Substitutions in a minibinder against a pentapeptide repeat protein

The target is a pentapeptide repeat-containing protein from Okeania, possibly a single domain of it: MTAAVERLNNEGFSLSGLKLNKTNLHDANLSGARLFQADLSEATLSRVKLTKANLVLANLSKVFFIGAELNEAYLNGANLNGANMIGIKFTKANLGGVNLSEADFDSANLDGANLRGAYLFNAKNLRNAQIKLACNWKEATYVKSTIQENNIDTLFEDNIDTISEKLIDTRRFEFQWIPEDKQAKQERIKEIEQDKDSDPENLPDCSQWE

The starting design is a 78-residue minibinder: MTQEEILEKLKEMKEHSTKEEVIEFLEIIIEVYKEEGKTDGYNMFKDILKMFKDDDSQLTAKEMVEVIMYFLNRYKLN

The binder initially meets the target with helix 3, helix 4 and the loop between them. The site is formed by target loops, which present aromatic rings (Phe36, Tyr74, Tyr119, Phe173), positive charges (Arg34, Arg116) and glycine backbone (Gly96, Gly97, Gly117). All structures and binding effects here are computed, so experiments might show something different. Each mutant is made from, and compared with, the best design so far, called the template. Substitutions always refer to the binder.

(1) Asn43Gln with Asp54Trp is predicted to diminish binding greatly. Binder Gln43 rests on target Arg116 as the asparagine does, but the tryptophan in the loop trades a hydrogen bond to target Tyr74 for packing. Nearby, binder Gln58 loses its hydrogen bond to the backbone of target Gly32, suggesting that the bulky ring disturbs the loop. The starting design remains the template.

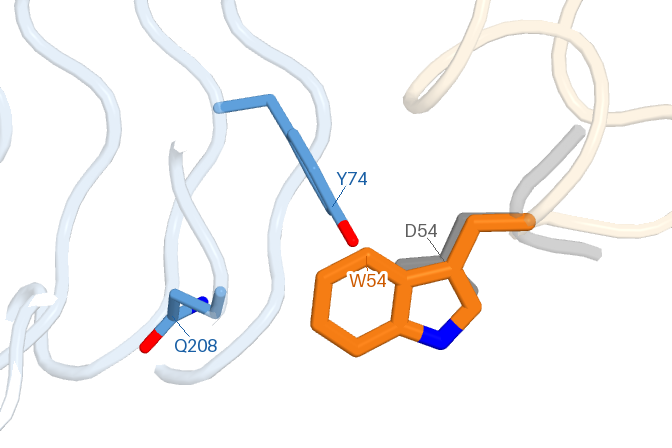
Asp54Trp beside target Tyr74 and Gln208, with the old side chain gray, the new one orange and target residues blue. In every panel, a dashed line is a polar contact in that particular model; a bond that most other predictions lack is treated as absent in the text.

(2) Glu66Ile and Asn73Leu, both in helix 4, are together predicted to boost binding. The binder shifts, with Ile66 still against target Phe36, and Leu73 meets target Ile163 and Phe175, whereas the asparagine has no steady partner. Nonpolar side chains probably suit this hydrophobic surface better, although the two contributions cannot be separated. This mutant becomes the template.

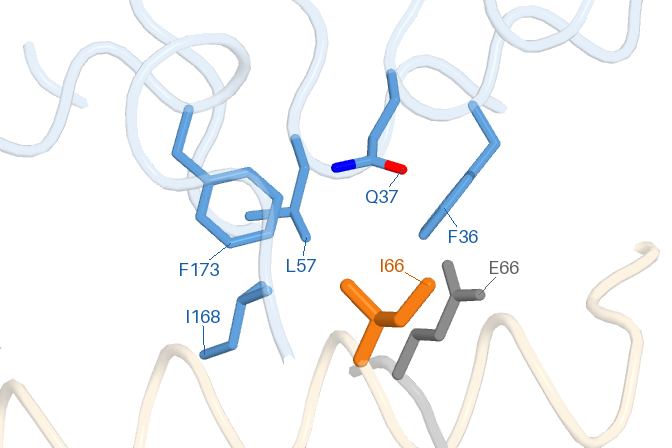
Glu66Ile with target Phe36, Leu57, Ile168 and Phe173.

(3) The pair Lys11Val and Ser57Ala is predicted to be helpful. In helix 1, Val11 gains a contact with target Leu167, as does binder Glu8. In the loop, Ala57 preserves the serine's backbone hydrogen bond to target Asn54 and its packing against target Tyr74, so the hydroxyl seems dispensable. Added hydrophobic contact may explain the gain, but neither substitution is tested alone. Both enter the template.

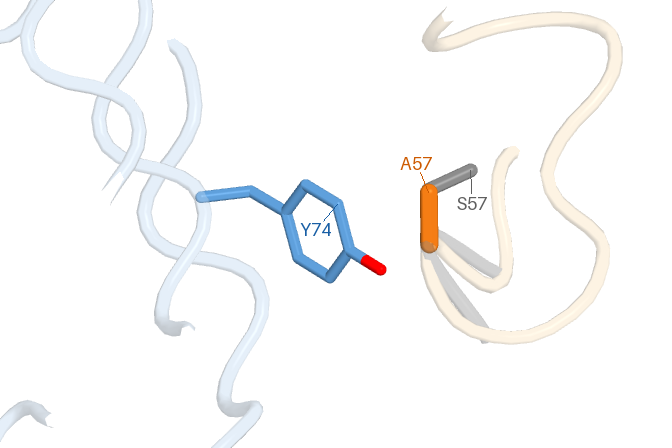
Ser57Ala next to target Tyr74.

(4) Combining Gln58Trp with Tyr70His is predicted to be harmful. Trp58 gives up the hydrogen bond to target Gly32, though its backbone bonds to target Arg34. In helix 4, His70 retains the tyrosine's target partners, Leu57, Phe173 and Phe175, and adds Trp177, but binder Ile66 and Met69 lose target Phe173. Either the altered loop or the more polar ring could be responsible. The template stands.

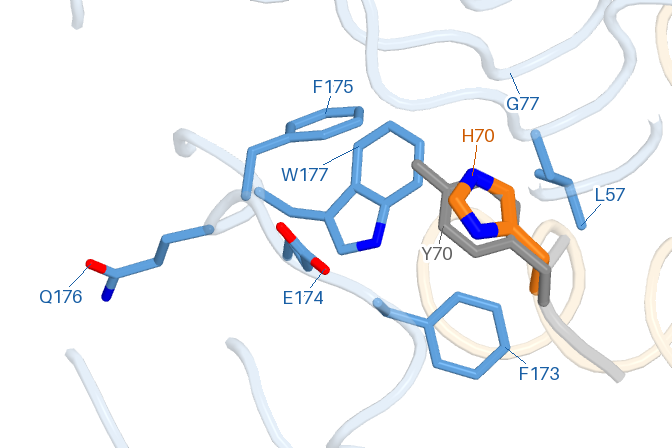
Tyr70His among target Leu57, Phe173, Phe175 and Trp177.

(5) Met69Gln plus Tyr70Phe is predicted to be harmless, but offers no gain and is not kept. Gln69 holds target Phe173 while releasing Ile168. Phe70 stays on target Leu57 and Phe173 and exchanges Phe175 for Gly77 and Trp177. The tyrosine hydroxyl appears unnecessary here.

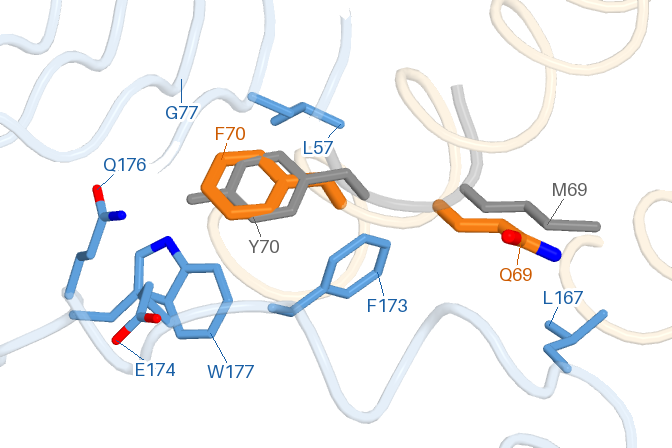
Tyr70Phe and Met69Gln with target Leu57, Gly77, Phe173 and Trp177.

(6) With Met44Tyr and Lys76Ile, binding is predicted to diminish sharply. Met44 in helix 3 lies against target Gly96 and Arg116, whereas the tyrosine only grazes Arg116 and Gly117. Binder position 76 has little contact in either form. The likelier cause is therefore a rigid ring that cannot settle where flexible methionine does. Neither substitution is retained.

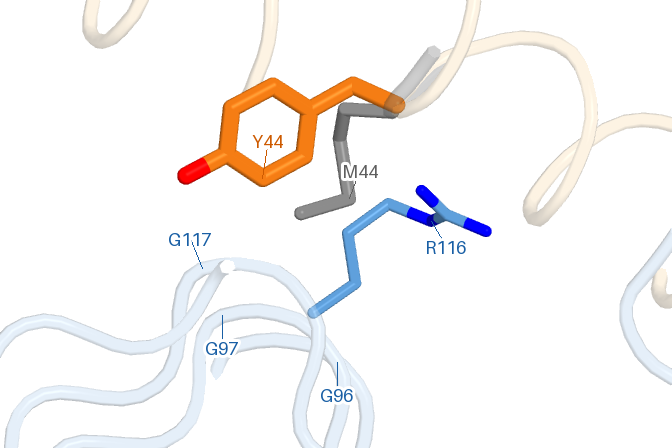
Met44Tyr near target Gly96, Gly97, Arg116 and Gly117.

(7) Met69Gln paired with Leu73Ile is predicted to leave binding about the same. Both positions keep their contacts with target Ile168 and Phe173, and Ile73 also keeps target Phe175. This patch seems to accept either branching pattern of an aliphatic side chain. The template is unchanged.

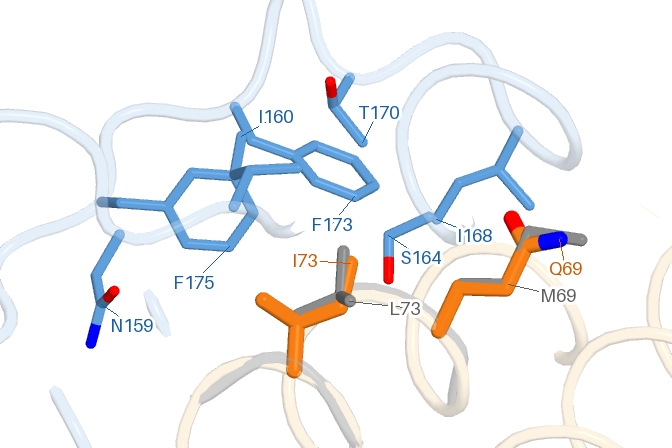
Leu73Ile and Met69Gln with target Ile168, Phe173 and Phe175.

(8) The loop substitutions Asp54Glu and Ala57Tyr are predicted to be very harmful, and are dropped. Glu54 still hydrogen bonds to target Tyr74 but no longer packs against it. Tyr57 touches that ring yet loses the backbone bond to target Asn54, and binder Gln58 loses its bond to target Gly32. Larger side chains plausibly push the loop out of position.

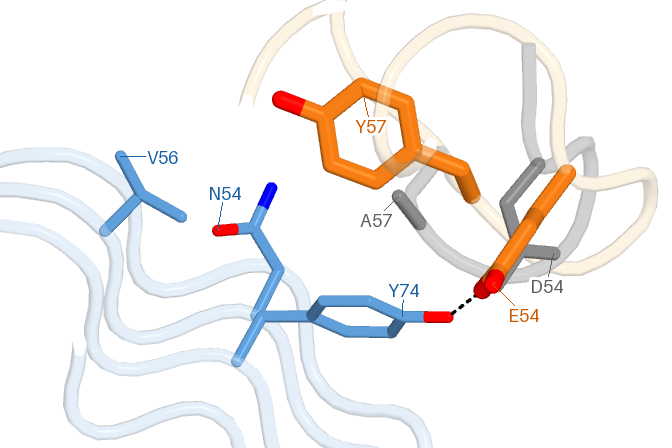
Ala57Tyr and Asp54Glu beside target Asn54, Val56 and Tyr74.

(9) Gln3Asn with Tyr70Phe is predicted to be neutral. Binder position 3 has no lasting target contact either way. Phe70 sits on target Leu57 and Gly77, this time without Phe173 or Phe175, again suggesting that phenylalanine can stand in for tyrosine. The template stays.

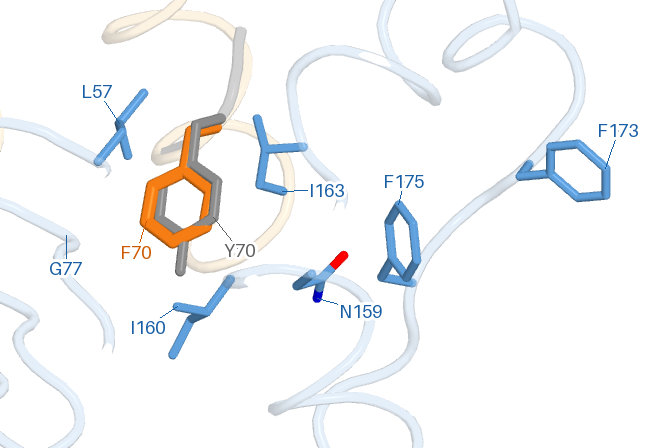
Tyr70Phe with target Leu57, Gly77, Phe173 and Phe175.

(10) Together, Lys50Ser and Ala57Arg are predicted to diminish binding. In helix 3, the short serine loses the lysine's hydrogen bond to the backbone of target Glu210. Arg57 maintains the backbone bond to target Asn54 but leaves target Tyr74. Either loss could matter, and the mutant is set aside.

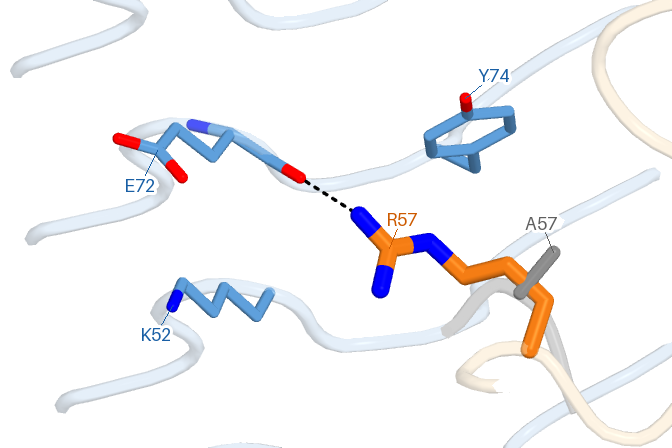
Ala57Arg near target Lys52, Glu72 and Tyr74.

(11) The mutant carrying Met51Asn and Asp56Tyr has greatly diminished predicted binding. Met51 in helix 3 spans target Val56, Tyr74 and Asn76; asparagine keeps Tyr74 and hydrogen bonds to Asn76 but loses Val56. Binder Tyr56 moves onto target Tyr74, while binder Asp54 stops packing there and the bond to target Gly32 disappears. The new contacts apparently cannot replace the old, and the template is retained.

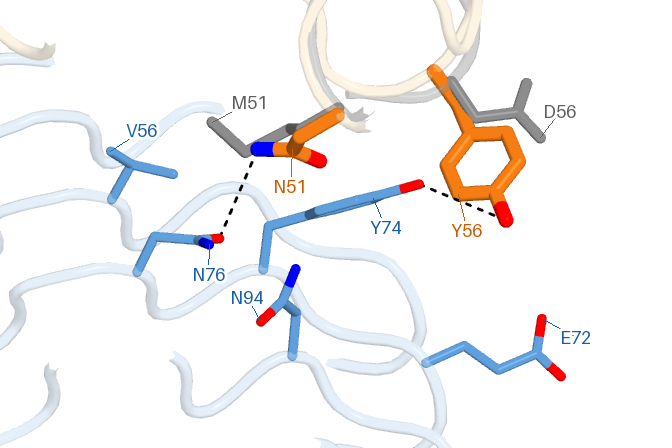
Met51Asn and Asp56Tyr with target Val56, Tyr74 and Asn76.

(12) Leu73Tyr and Lys76Gln are predicted to be harmless. The binder repositions so that Tyr73 lies on target Ile163 and Phe175, leaving Ile168 and Phe173, while Gln76 finds no steady partner. An aromatic ring seems an adequate alternative to leucine, but the template does not change.

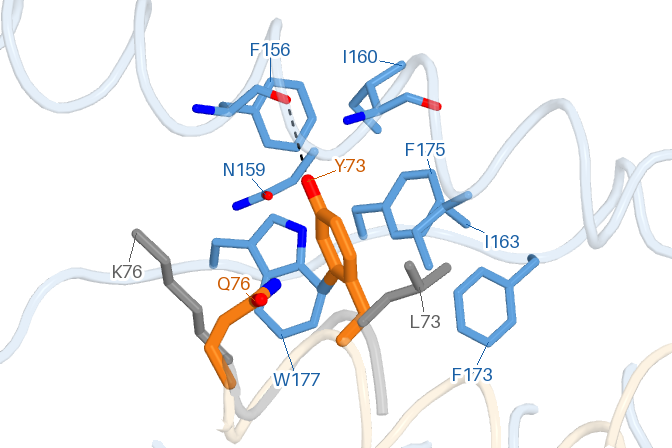
Leu73Tyr and Lys76Gln near target Asn159, Ile163, Phe173 and Phe175.

(13) Introducing Asp47Pro alongside Tyr70Phe is predicted to be harmful. Proline removes the aspartate's salt bridge to target Arg116 and hydrogen bond to target Asn114, touching Trp209 instead, and it may also strain helix 3. Phe70 keeps the tyrosine's partners and is tolerated in mutants 5 and 9, so proline is the probable cause. The pair is discarded.

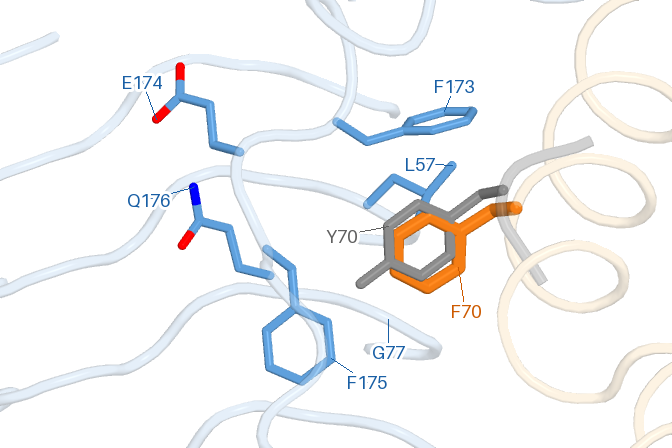
Tyr70Phe among target Leu57, Gly77, Phe173 and Phe175.

(14) For Leu7Met with Ile66Val, little change in binding is predicted. Met7 only brushes target Leu167, on which the leucine rests, and Val66 keeps target Phe36 but loses Phe173. As the binder shifts, its Val11 reaches target Ile168 and its Lys14 hydrogen bonds to target Ser164, perhaps compensating. The template holds.

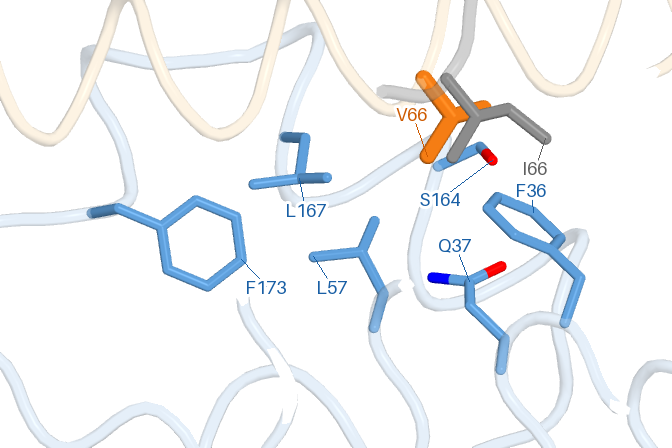
Ile66Val with target Phe36, Gln37, Leu57 and Phe173.

(15) Met51Ala combined with Arg74Lys is predicted to be severely harmful. Alanine forfeits nearly all the methionine's packing. In helix 4, Arg74 hydrogen bonds to target Tyr119 and the backbones of Gly97 and Gly117, whereas lysine keeps only the Gly97 bond. Lysine preserves the charge but lacks arginine's branched array of donors. Both losses may contribute, and neither substitution is kept.

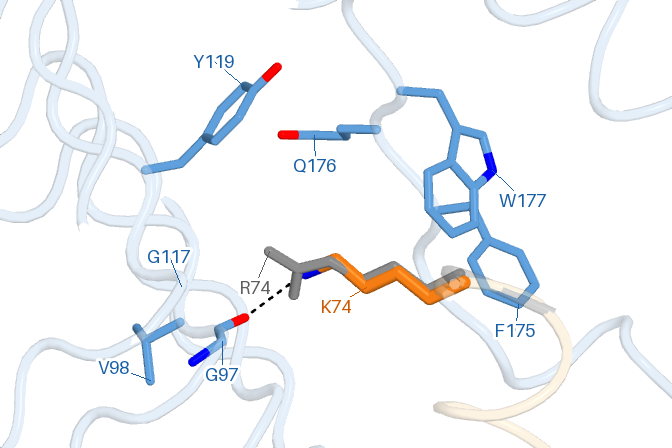
Arg74Lys beside target Gly97, Gly117, Tyr119 and Phe175.

(16) Val67Phe and Arg74Leu are predicted to diminish binding greatly. Leucine cannot form the arginine's side-chain hydrogen bonds and touches target Leu155 instead. Phe67 leaves target Phe36 for Val56, Leu57 and Asn76, and in the shifted complex binder Met51 loses target Val56. Crowding may thus compound the loss of polar contacts. The template remains.

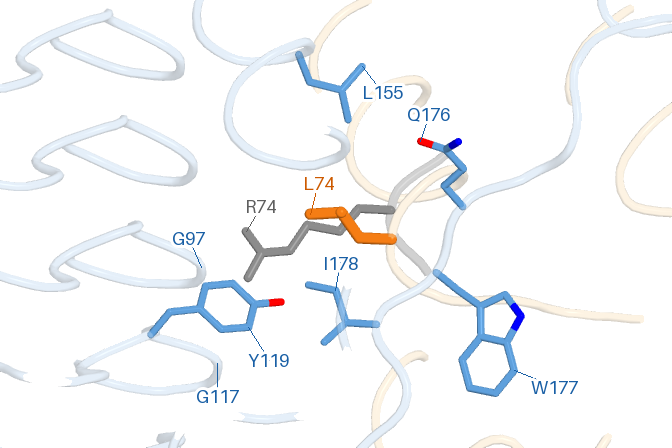
Arg74Leu with target Gly97, Gly117, Tyr119 and Leu155.

(17) Asp47Tyr plus Gln58Asp is predicted to be very harmful. Tyr47 gains target Asn94 and Trp209 but sacrifices the Arg116 salt bridge and Asn114 hydrogen bond. Asp58 exchanges the bond to target Gly32 for a salt bridge with target Arg34, and binder Lys50 and Asp54 also lose their hydrogen bonds. A new charge pair seems insufficient to offset this disruption, and the mutant is not adopted.

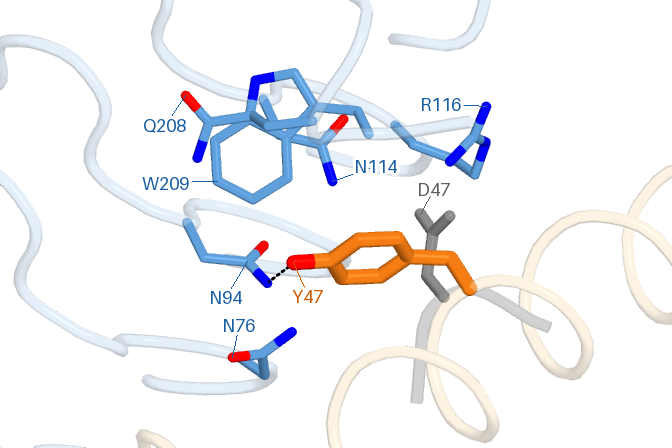
Asp47Tyr near target Asn94, Asn114, Arg116 and Trp209.

(18) Glu4Tyr with Lys50Thr is predicted to be harmless, leaving the template in place. Tyr4 settles against target Ile163 and Leu167, where glutamate makes only slight contact with Leu167. Thr50 loses the bond to target Glu210. Either that bond matters little, which would implicate Ala57Arg in mutant 10, or the new packing compensates.

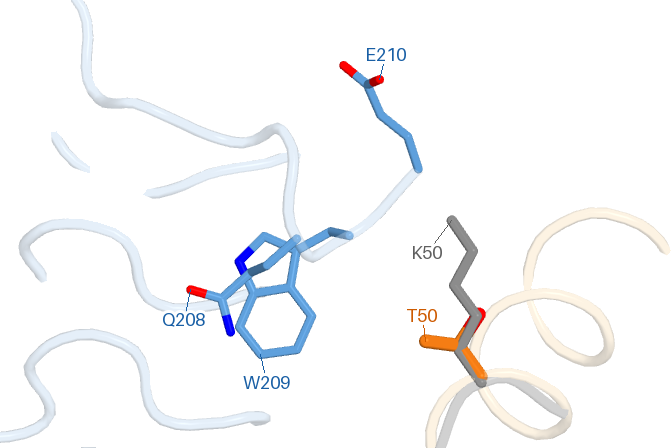
Lys50Thr with target Gln208, Trp209 and Glu210.

The best design overall is mutant 3, which carries Lys11Val, Ser57Ala, Glu66Ile and Asn73Leu. Its interface is modelled with confidence, and it is predicted to bind better than the starting design.

Its sequence is: MTQEEILEKLVEMKEHSTKEEVIEFLEIIIEVYKEEGKTDGYNMFKDILKMFKDDDAQLTAKEMVIVIMYFLLRYKLN

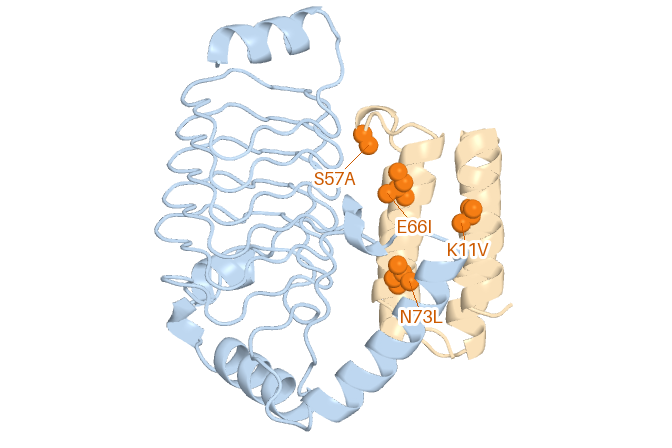
The whole final complex, with the target pale blue, the binder pale orange and side chains that differ from the start as orange spheres.

The predictions favor a binder with a hydrophobic face on helix 4, against target Phe36, Ile168, Phe173 and Phe175. Suitable binder residues are isoleucine or valine at 66, valine at 67, tyrosine or phenylalanine at 70, and leucine, isoleucine or tyrosine at 73. Binder Val11 extends this face to target Leu167, and position 69 tolerates glutamine.

They also favor keeping binder Arg74 for hydrogen bonds to target Gly97, Gly117 and Tyr119, and binder Asp47 for target Asn114 and Arg116. Flexible methionines suit binder positions 44 and 51, while the loop fares best with Asp54, a small Ala57 and Gln58. Although paired substitutions leave individual effects uncertain, the predictions argue against bulky residues in that loop, rings at 44 or 67, a shorter side chain at 51, and any loss of the polar contacts at 47 and 74.